# Side-chain swaps in an antibody Fv against a Runella TPR protein

The starting design was an antibody Fv, a pair of heavy-chain and light-chain variable domains, set against a largely helical surface of a tetratricopeptide TPR_1 repeat-containing protein from Runella slithyformis. Every structure and binding change described here was predicted by computation, and none was observed experimentally.

Target sequence: MNSGQYVKAIESYLKAIKFKHDFHEAYYNMGVAYANLGQYENAIKSCQNAIDIKSDYHEAYNNMGVSYANLGQKGQALQCYLKSQALGGDAYNLACWYAVEGQKTEALRWLRQALDKQQISLTHLAQDADWDGLREDAEFKALVANY

Starting design: VH: QVQLQQSDAELVKPGASVKISCKASGYTFTSLEMHWVKQKPEQGLEWIGYIRPYNGITKYNEKFKGKATLTADKSSSTAYMQLNSLTSEDSAVYFCKMGSTGYWGQGTTLTVSS VL: DIVMTQSQKFMSTSLGNRVSVTCKASQNVDNLLAWFQQKPGQSPKTLIYSANNRYSGVPDRFTGSGSGTDFTLTINNVQSEDLAEYFCQQLYSIPMTFGGGTKLEIK

The two are predicted to dock like this:
């Protein structure tokens, strides 16, 4: 979807919210569209509105975490990823957070959980630059070889 | 071994610009942010900003926006910081640092003298 | 900006003693706090990350504790090579601010 498509999607979600103000999926999808436009503050606000309606909305926490990370707010990103995982969300972004911070033990712990639950494929893992610092690590290789 | 080798000390006149280099070895250059820190003797340490070498994304301390420009060259595994419109307040030791909590370069002393 | 305060600018101790360097954040930073050691004429070196994890090669006489806003670096069995300035830094949000430093003197 290109930038013009995201703008039109947001306009459609705003219309939907006018007719159904407790439409948490519309707020969440609007947050995704804002994030794809690089409007991370607006993405966070939209995700928070979705969470205010549905408090266990782990997808919204996960996307809010991605937007915080893009703003350089590392602590708030981690809080969001931890909350998403605790609510039953996938652990992959949590694992990536630790990997890009150079914290191998926690990165591999959460990566194992994500792989066990099929939340990330080996193909996507091999292409994700977040793991470039660990590709030659013996413990990383041993973990991945089991899948 | 991880090593961050910074360029030599600089003596420059006010109004000039300088470009400090930080060559990384012993780890995958693109895997971690490169941070920059300013140290003046009685003013302690100030965080300048970071660059993510794999995609060039930068974040700056607002105090250094317009003063510092961070770049990276993946092919040479070298990060750069350019300081513009130099004044005596820019006289300091400047460090690069691997990631949030990693190794530090040896420092580059900048002296701005009229 | 998150202000990091090290209220003790100077500390003096004797070999073998225990010292505690404190750092207070103006708001919650969870455990995203690091401690650095800078010996005279040298660049800083990382001692502690994530509040209480020792960096590779750091002696176990250095320990970090605390979370949220109040943090402590404890140096047990102080050695002559521990003569240095100690800084905390929060890594919770940009700008990633440092404390003012604590100079440890050994008599």
């Amino acid at each position: 979807m290109n930038s013009g498509q995201y703008v039109k999607a947001i306009e459609s979600y705003l219309k939907a919210i006018k007719f159904k103000h407790d439409f948490h999926e519309a707020y969440y999808n609007m947050g995704v569209a804002y994030a794809n436009l690089g409007q991370y503050e607006n993405a966070i606000k939209s995700c928070q509105n979705a969470i205010d309606i549905k408090s266990d909305y782990h997808e919204a926490y996960n996307n809010m975490g991605v937007s915080y990370a893009n703003l350089g707010q590392k602590g708030q990103a981690l809080q969001c990823y931890l909350k998403s995982q605790a609510l039953g969300g996938d652990a992959y972004n949590l694992a990536c957070w630790y990997a890009v911070e150079g914290q191998k033990t926690e990165a591999l712990r959460w990566l194992r959980q994500a792989l066990d639950k099929q939340q990330i494929s080996l193909t996507h893992l091999a292409q994700d630059a977040d793991w470039d610092g660990l590709r030659e690590d013996a413990e990383f290789k041993a973990l991945v070889a089991n899948y | 071994q991880v090593q961050l080798q910074q360029s030599d000390a600089e003596l420059v006149k006010p109004g000039a610009s300088v470009k400090i280099s930080c060559k990384a070895s012993g780890y995958t250059f693109t895997s971690l942010e490169m941070h920059w820190v300013k140290q003046k003797p009685e003013q302690g340490l100030e965080w300048i900003g970071y660059i993510r070498p794999y995609n060039g994304i930068t974040k700056y301390n607002e105090k250094f926006k317009g003063k510092a420009t961070l770049t990276a060259d993946k092919s040479s595994s070298t990060a750069y910081m350019q300081l513009n419109s130099l004044t005596s307040e820019d006289s300091a030791v400047y460090f690069c640092k691997m990631g949030s909590t990693g190794y530090w370069g040896q420092g580059t002393t900048l002296t701005v003298s009229s | 900006d998150i202000v990091m305060t090290q209220s003790q600018k100077f500390m003096s101790t004797s070999l073998g003693n225990r010292v505690s360097v404190t750092c207070k954040a103006s708001q919650n930073v969870d455990n995203l706090l690091a401690w650095f050691q800078q010996k005279p004429g040298q660049s800083p070196k990382t001692l502690i990350y994530s509040a209480n994890n020792r960096y590779s090669g750091v002696p176990d006489r250095f320990t970090g504790s605390g979370s949220g806003t109040d943090f402590t670096l404890t140096i047990n069995n102080v050695q002559s090579e521990d003569l240095a300035e100690y800084f905390c830094q929060q890594l919770y949000s940009i700008p990633m601010t440092f404390g003012g430093g604590t100079k440890l003197e050994i008599k």

Residues are numbered sequentially along each chain, without an antibody numbering scheme.

Several binder loops met at target K74. Heavy-chain E33 formed a salt bridge with it, despite lying near the similarly charged target E101, and heavy-chain S100 hydrogen-bonded to both. Heavy-chain Y50 and light-chain M96 rested against the lysine, while light-chain Y92 paired its backbone with target K74 and G75. Farther out, light-chain L32 leaned on target W97, and heavy-chain Y54 on target A129.

Each mutant was built from and compared with the reference, meaning the best design up to that point.

## Heavy-chain T28N and E33Q

Against the target, heavy-chain T28N with E33Q made for a far worse predicted binder. The mutant had no reliable pose. T28 had only grazed target D132, whereas E33 had supplied the salt bridge to target K74. Glutamine keeps glutamate's shape without its charge, so losing that bridge was the likelier cause, though neither swap was tested alone.

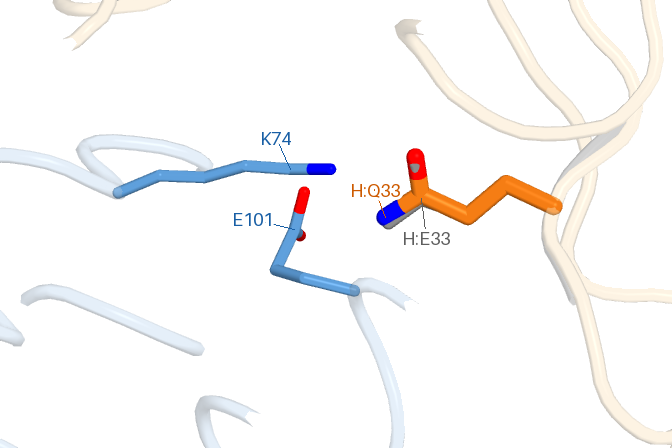
Heavy-chain E33Q, laid onto the earlier design's pose near target K74 and E101, with the old side chain gray, the new one orange and target residues blue. In every panel, a dashed line is a polar contact in that particular model; the text counts only contacts that most of the models share.

## Light-chain L32P

Our calculations indicated that light-chain L32P strongly disfavored complex formation. Leucine had rested against target W97, and with proline no dependable arrangement emerged. Proline has less nonpolar reach and restricts the backbone, so it may have both removed that contact and distorted CDR-L1.

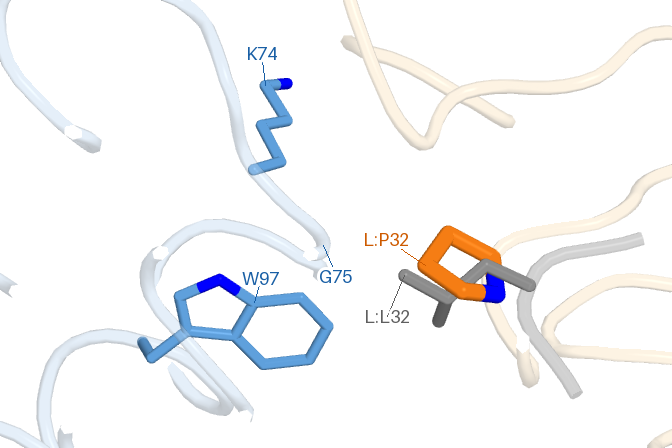
Light-chain L32P beside target K74, G75 and W97.

## Heavy-chain T28G and L32Y, light-chain N53K and M96F

With heavy-chain T28G and L32Y and light-chain N53K and M96F, the modelled grip on the target tightened, and this mutant became the reference. Heavy-chain L32 had only brushed target V100 and G102, but tyrosine settled against both and against G133. Glycines leave the backbone exposed, offering a plausible bed for a flat ring.

Light-chain F96 kept methionine's contact with target K74, while heavy-chain G28 and light-chain K53 merely skimmed target G133 and Q103, respectively. Heavy-chain S31 gained a hydrogen bond to the target G133 backbone, and heavy-chain S100 lost its bond to target K74. The tyrosine was an attractive explanation, but no swap was isolated.

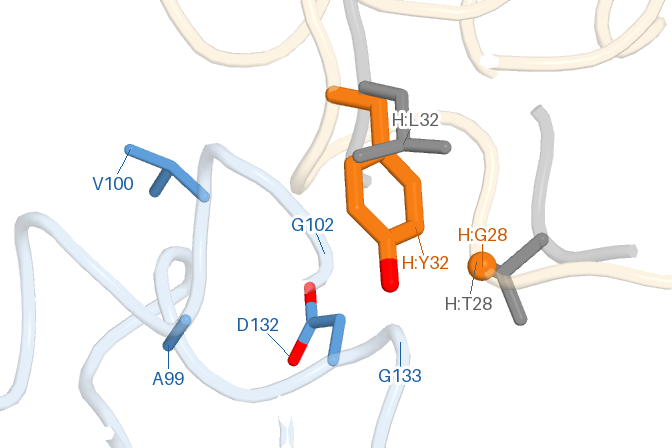
Heavy-chain L32Y and T28G with target A99, V100, G102, D132 and G133.

## Heavy-chain G28T, light-chain D30R, S50A and F96I

The predicted consequence of heavy-chain G28T with light-chain D30R, S50A and F96I was greatly weakened binding. No convincing pose remained. In the reference, light-chain D30 and S50 had hydrogen-bonded to target Q79 and Q103, respectively, and F96 had lain against target K74. The swaps reversed a charge, deleted a hydroxyl and removed a ring, any of which could have mattered. G28T simply restored the starting residue.

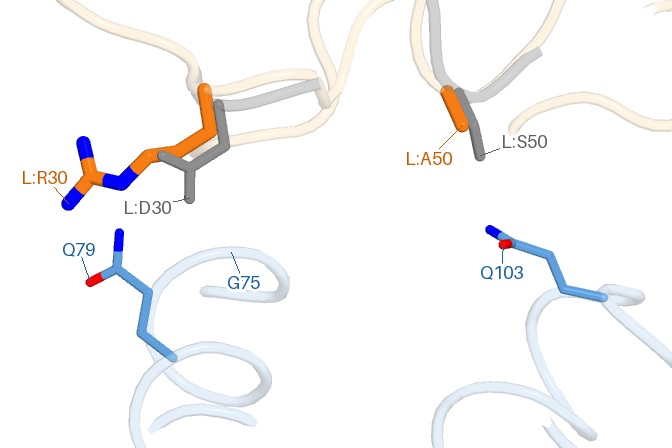
Light-chain D30R and S50A, laid onto the earlier design's pose, with target G75, Q79 and Q103.

## Heavy-chain S31D

For the heavy-chain S31D mutant, expected binding was far weaker than the reference's. Serine had sat against target D132 and hydrogen-bonded to the G133 backbone, while the mutant could not be placed with confidence. Aspartate probably brought too much bulk and negative charge close to target D130 and D132.

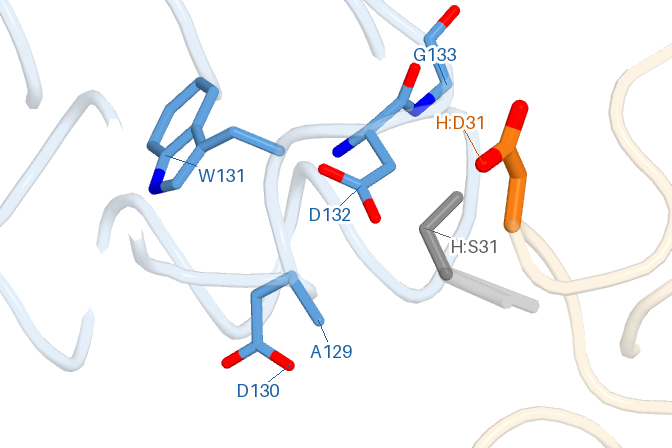
Heavy-chain S31D beside target A129, D130, W131, D132 and G133.

## Heavy-chain Y32W, Y54N and K59R, light-chain I94T

Heavy-chain Y32W, Y54N and K59R with light-chain I94T made for a worse binder in the prediction. Tryptophan kept tyrosine's contact with target G102 but lost V100 and G133, and N54 scarcely reached target A129. R59 preserved lysine's contacts with target N70 and L71.

Light-chain T94 still lay against target G72, but without isoleucine's backbone hydrogen bond, and heavy-chain T30 lost its bond to target D132. These scattered losses suggested a poorer overall fit without identifying one culprit.

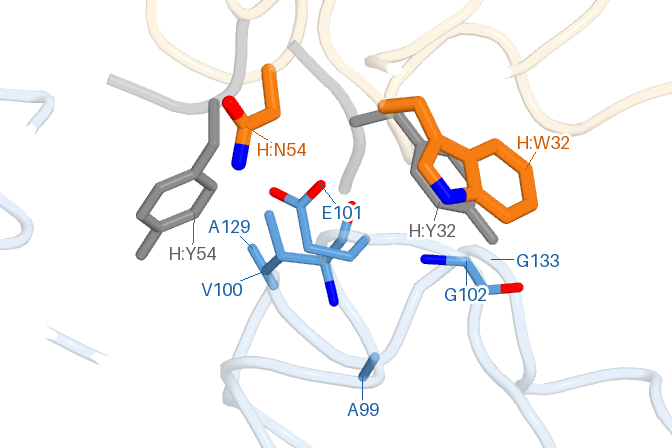
Heavy-chain Y32W and Y54N with target A99, V100, E101, G102, A129 and G133.

## Light-chain S50F and F96Y

The calculations indicated that light-chain S50F with F96Y disfavored complex formation. F50 traded serine's hydrogen bond to target Q103 for packing against W97 and Q103. Y96 stayed on target K74 and added a hydrogen bond to the G72 backbone. The new contacts did not explain the decline, although crowding or the cost of burying a hydroxyl might have offset them.

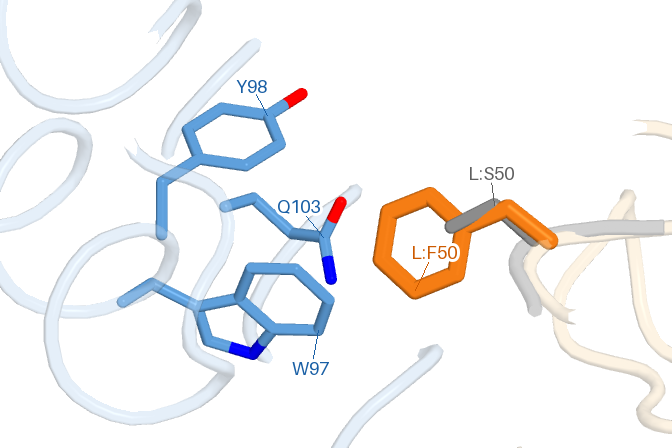
Light-chain S50F near target W97, Y98 and Q103.

## Heavy-chain R52H and K59P, light-chain Y92R and S93N

With heavy-chain R52H and K59P and light-chain Y92R and S93N, the predicted grip loosened sharply. The pose became uncertain. R52 had formed a salt bridge with target D130, K59 had bonded to the target N70 backbone, and S93 had touched target Q73.

Y92 had been especially well connected, adding ring contacts with target G75 and Q76 and a hydrogen bond to Q79 to its backbone pairing. A flexible, charged arginine might have replaced it poorly, but the other swaps remained suspects.

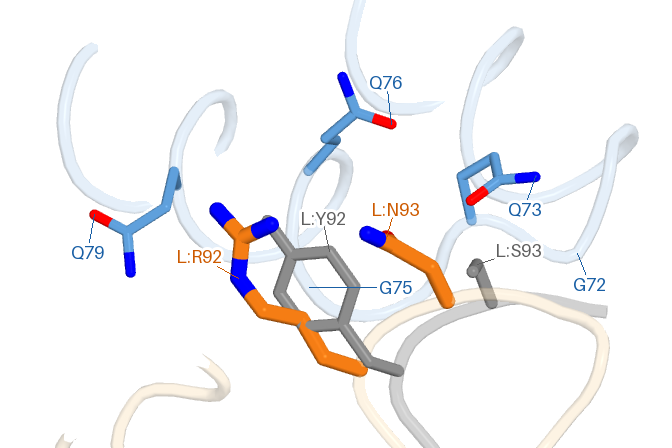
Light-chain Y92R and S93N with target G72, Q73, G75, Q76 and Q79.

## Heavy-chain Y54E, light-chain K53T, S93G and I94V

The computed consequence of heavy-chain Y54E with light-chain K53T, S93G and I94V was much weaker binding. No trustworthy complex was found. Y54E put an acid where a ring had covered target A129, next to the acidic D130. S93G and I94V trimmed residues lying against target Q73 and G72, possibly making CDR-L3 looser, while K53 had hardly touched the target. Their separate effects were unresolved.

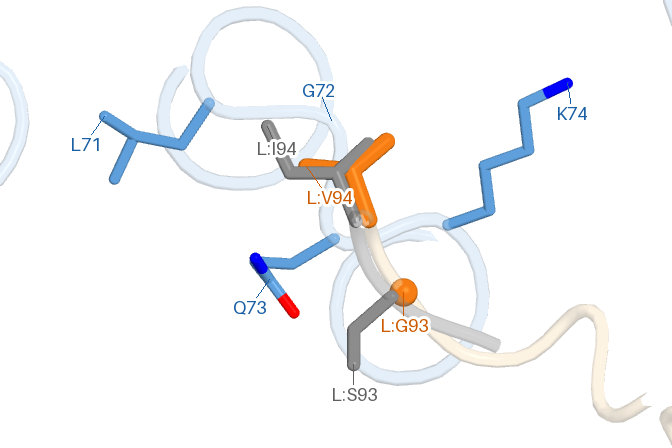
Light-chain I94V and S93G beside target L71, G72, Q73 and K74.

## Light-chain Y49R

For light-chain Y49R, expected binding was weaker than the reference's. This framework tyrosine had rested against target Q103. Arginine kept that contact and added a hydrogen bond, and heavy-chain S100 regained its bond to target K74. The contacts therefore left the result unexplained, though a rigid, neutral ring may cost less to bury than a flexible, charged chain.

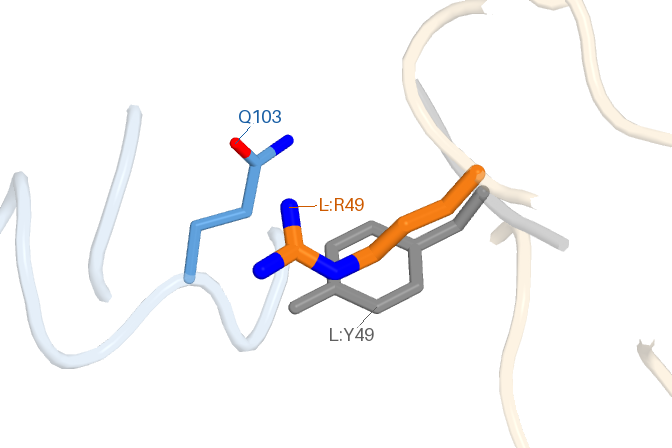
Light-chain Y49R next to target Q103.

## Heavy-chain S31G

Against the target, heavy-chain S31G made for a better predicted binder, which became the reference. Glycine gave up serine's packing on target D132 and its hydrogen bond to G133, lightly touching target V100, A129, D130, D132 and G133 instead. Together with S31D, this suggested a cramped site where removing the side chain let CDR-H1 settle more comfortably.

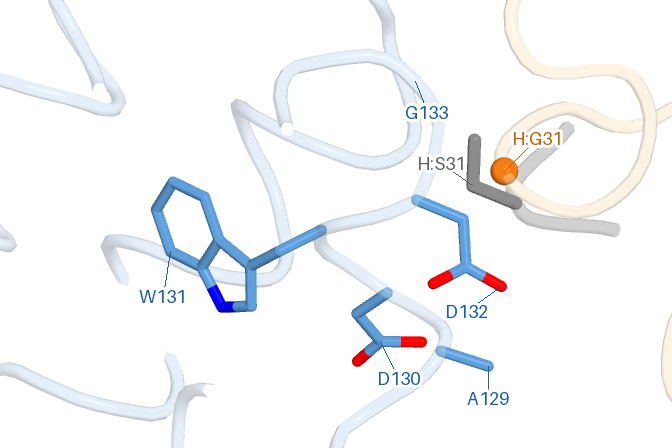
Heavy-chain S31G beside target A129, D130, W131, D132 and G133.

## Heavy-chain R52N, Y54I and S100Y, light-chain F96N

Our calculations indicated that heavy-chain R52N, Y54I and S100Y with light-chain F96N heavily disfavored complex formation. The mutant lacked a credible pose. S100Y placed a large ring where serine had hydrogen-bonded to target E101, and F96N removed nonpolar cover from target K74. Disruption of this central site was plausible, but the residues contacting target D130 and A129, R52 and Y54, had also changed.

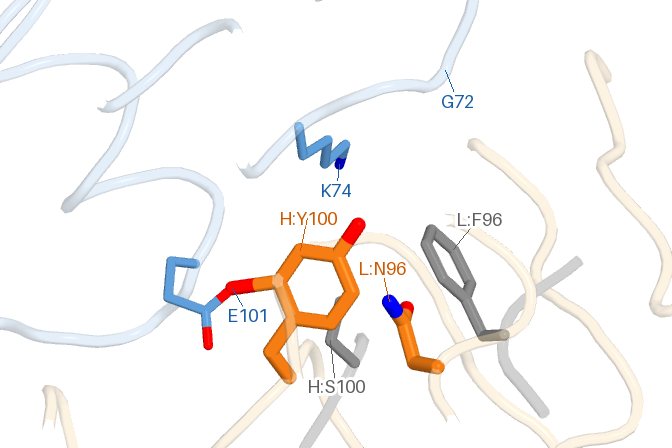
Heavy-chain S100Y and light-chain F96N with target G72, K74 and E101.

## Heavy-chain R52V

The modelled grip of the heavy-chain R52V mutant neither tightened nor loosened appreciably, and the reference stayed. Arginine had lain against target V100 and formed a salt bridge with D130, whereas valine made no lasting contact. The bridge apparently contributed little overall, perhaps because water competed for both charges. Its loss alone was thus unlikely to explain the earlier mutants carrying R52H or R52N.

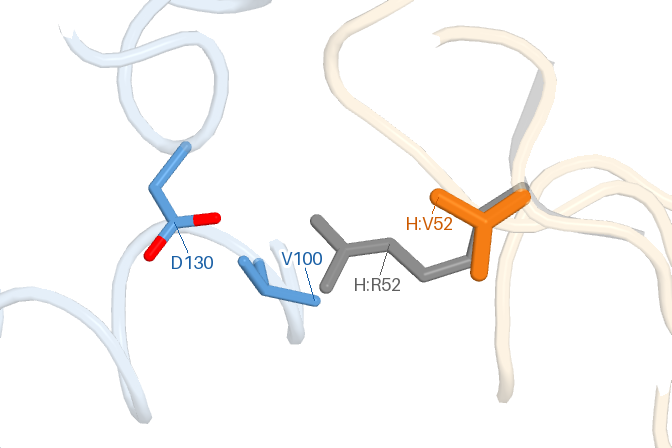
Heavy-chain R52V near target V100 and D130.

## Heavy-chain K59T and light-chain L91Y

The predicted consequence of heavy-chain K59T with light-chain L91Y was strengthened binding, and this mutant became the reference. Threonine lost lysine's hydrogen bond to the target N70 backbone and only grazed L71. Y91 brushed target K74, as leucine had, and also reached E101 and Q103.

Light-chain I94 lost its backbone bond to target G72, and light-chain S93 no longer packed against target Q73, though it hydrogen-bonded to it in the final structure. Tyrosine may have filled space near target K74, but these contacts did not clearly account for the gain.

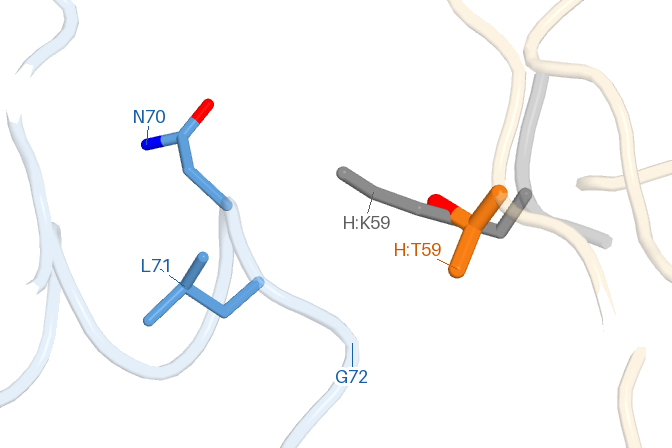
Heavy-chain K59T beside target N70, L71 and G72.

## The final design

The best design carried heavy-chain T28G, S31G, L32Y and K59T with light-chain N53K, L91Y and M96F. It was predicted to bind far better than the start, with a confidently modelled interface.

Final design: VH: QVQLQQSDAELVKPGASVKISCKASGYGFTGYEMHWVKQKPEQGLEWIGYIRPYNGITTYNEKFKGKATLTADKSSSTAYMQLNSLTSEDSAVYFCKMGSTGYWGQGTTLTVSS VL: DIVMTQSQKFMSTSLGNRVSVTCKASQNVDNLLAWFQQKPGQSPKTLIYSANKRYSGVPDRFTGSGSGTDFTLTINNVQSEDLAEYFCQQYYSIPFTFGGGTKLEIK

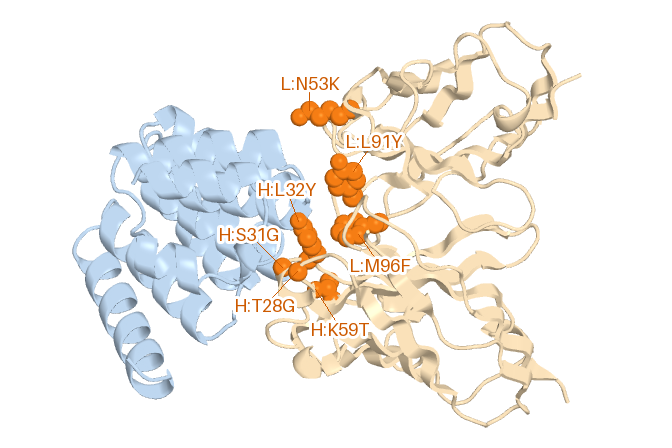
The whole final complex, with the target pale blue, the binder pale orange and side chains that differ from the start as orange spheres.

## What this target wants from a binder

The predictions favored surrounding target K74 with an acid at heavy-chain 33, phenylalanine at light-chain 96 and the backbone of light-chain Y92, with a small hydroxyl at heavy-chain 100 for target E101. They also favored tyrosines at heavy-chain 32 and 54, over target V100, G133 and A129, and hydrogen-bond partners at light-chain 30 and 50 for target Q79 and Q103. These preferences came from combined swaps and remained tentative.

Single swaps gave firmer predictions: glycine at heavy-chain 31 beside the target's acidic patch, leucine at light-chain 32 against target W97, and tyrosine at light-chain 49 against target Q103. Aspartate, proline and arginine, respectively, were the residues to avoid there, while the salt bridge from heavy-chain 52 appeared dispensable. Overall, the predictions favored a close fit around the central lysine and along CDR-H1 over simply adding hydrogen bonds.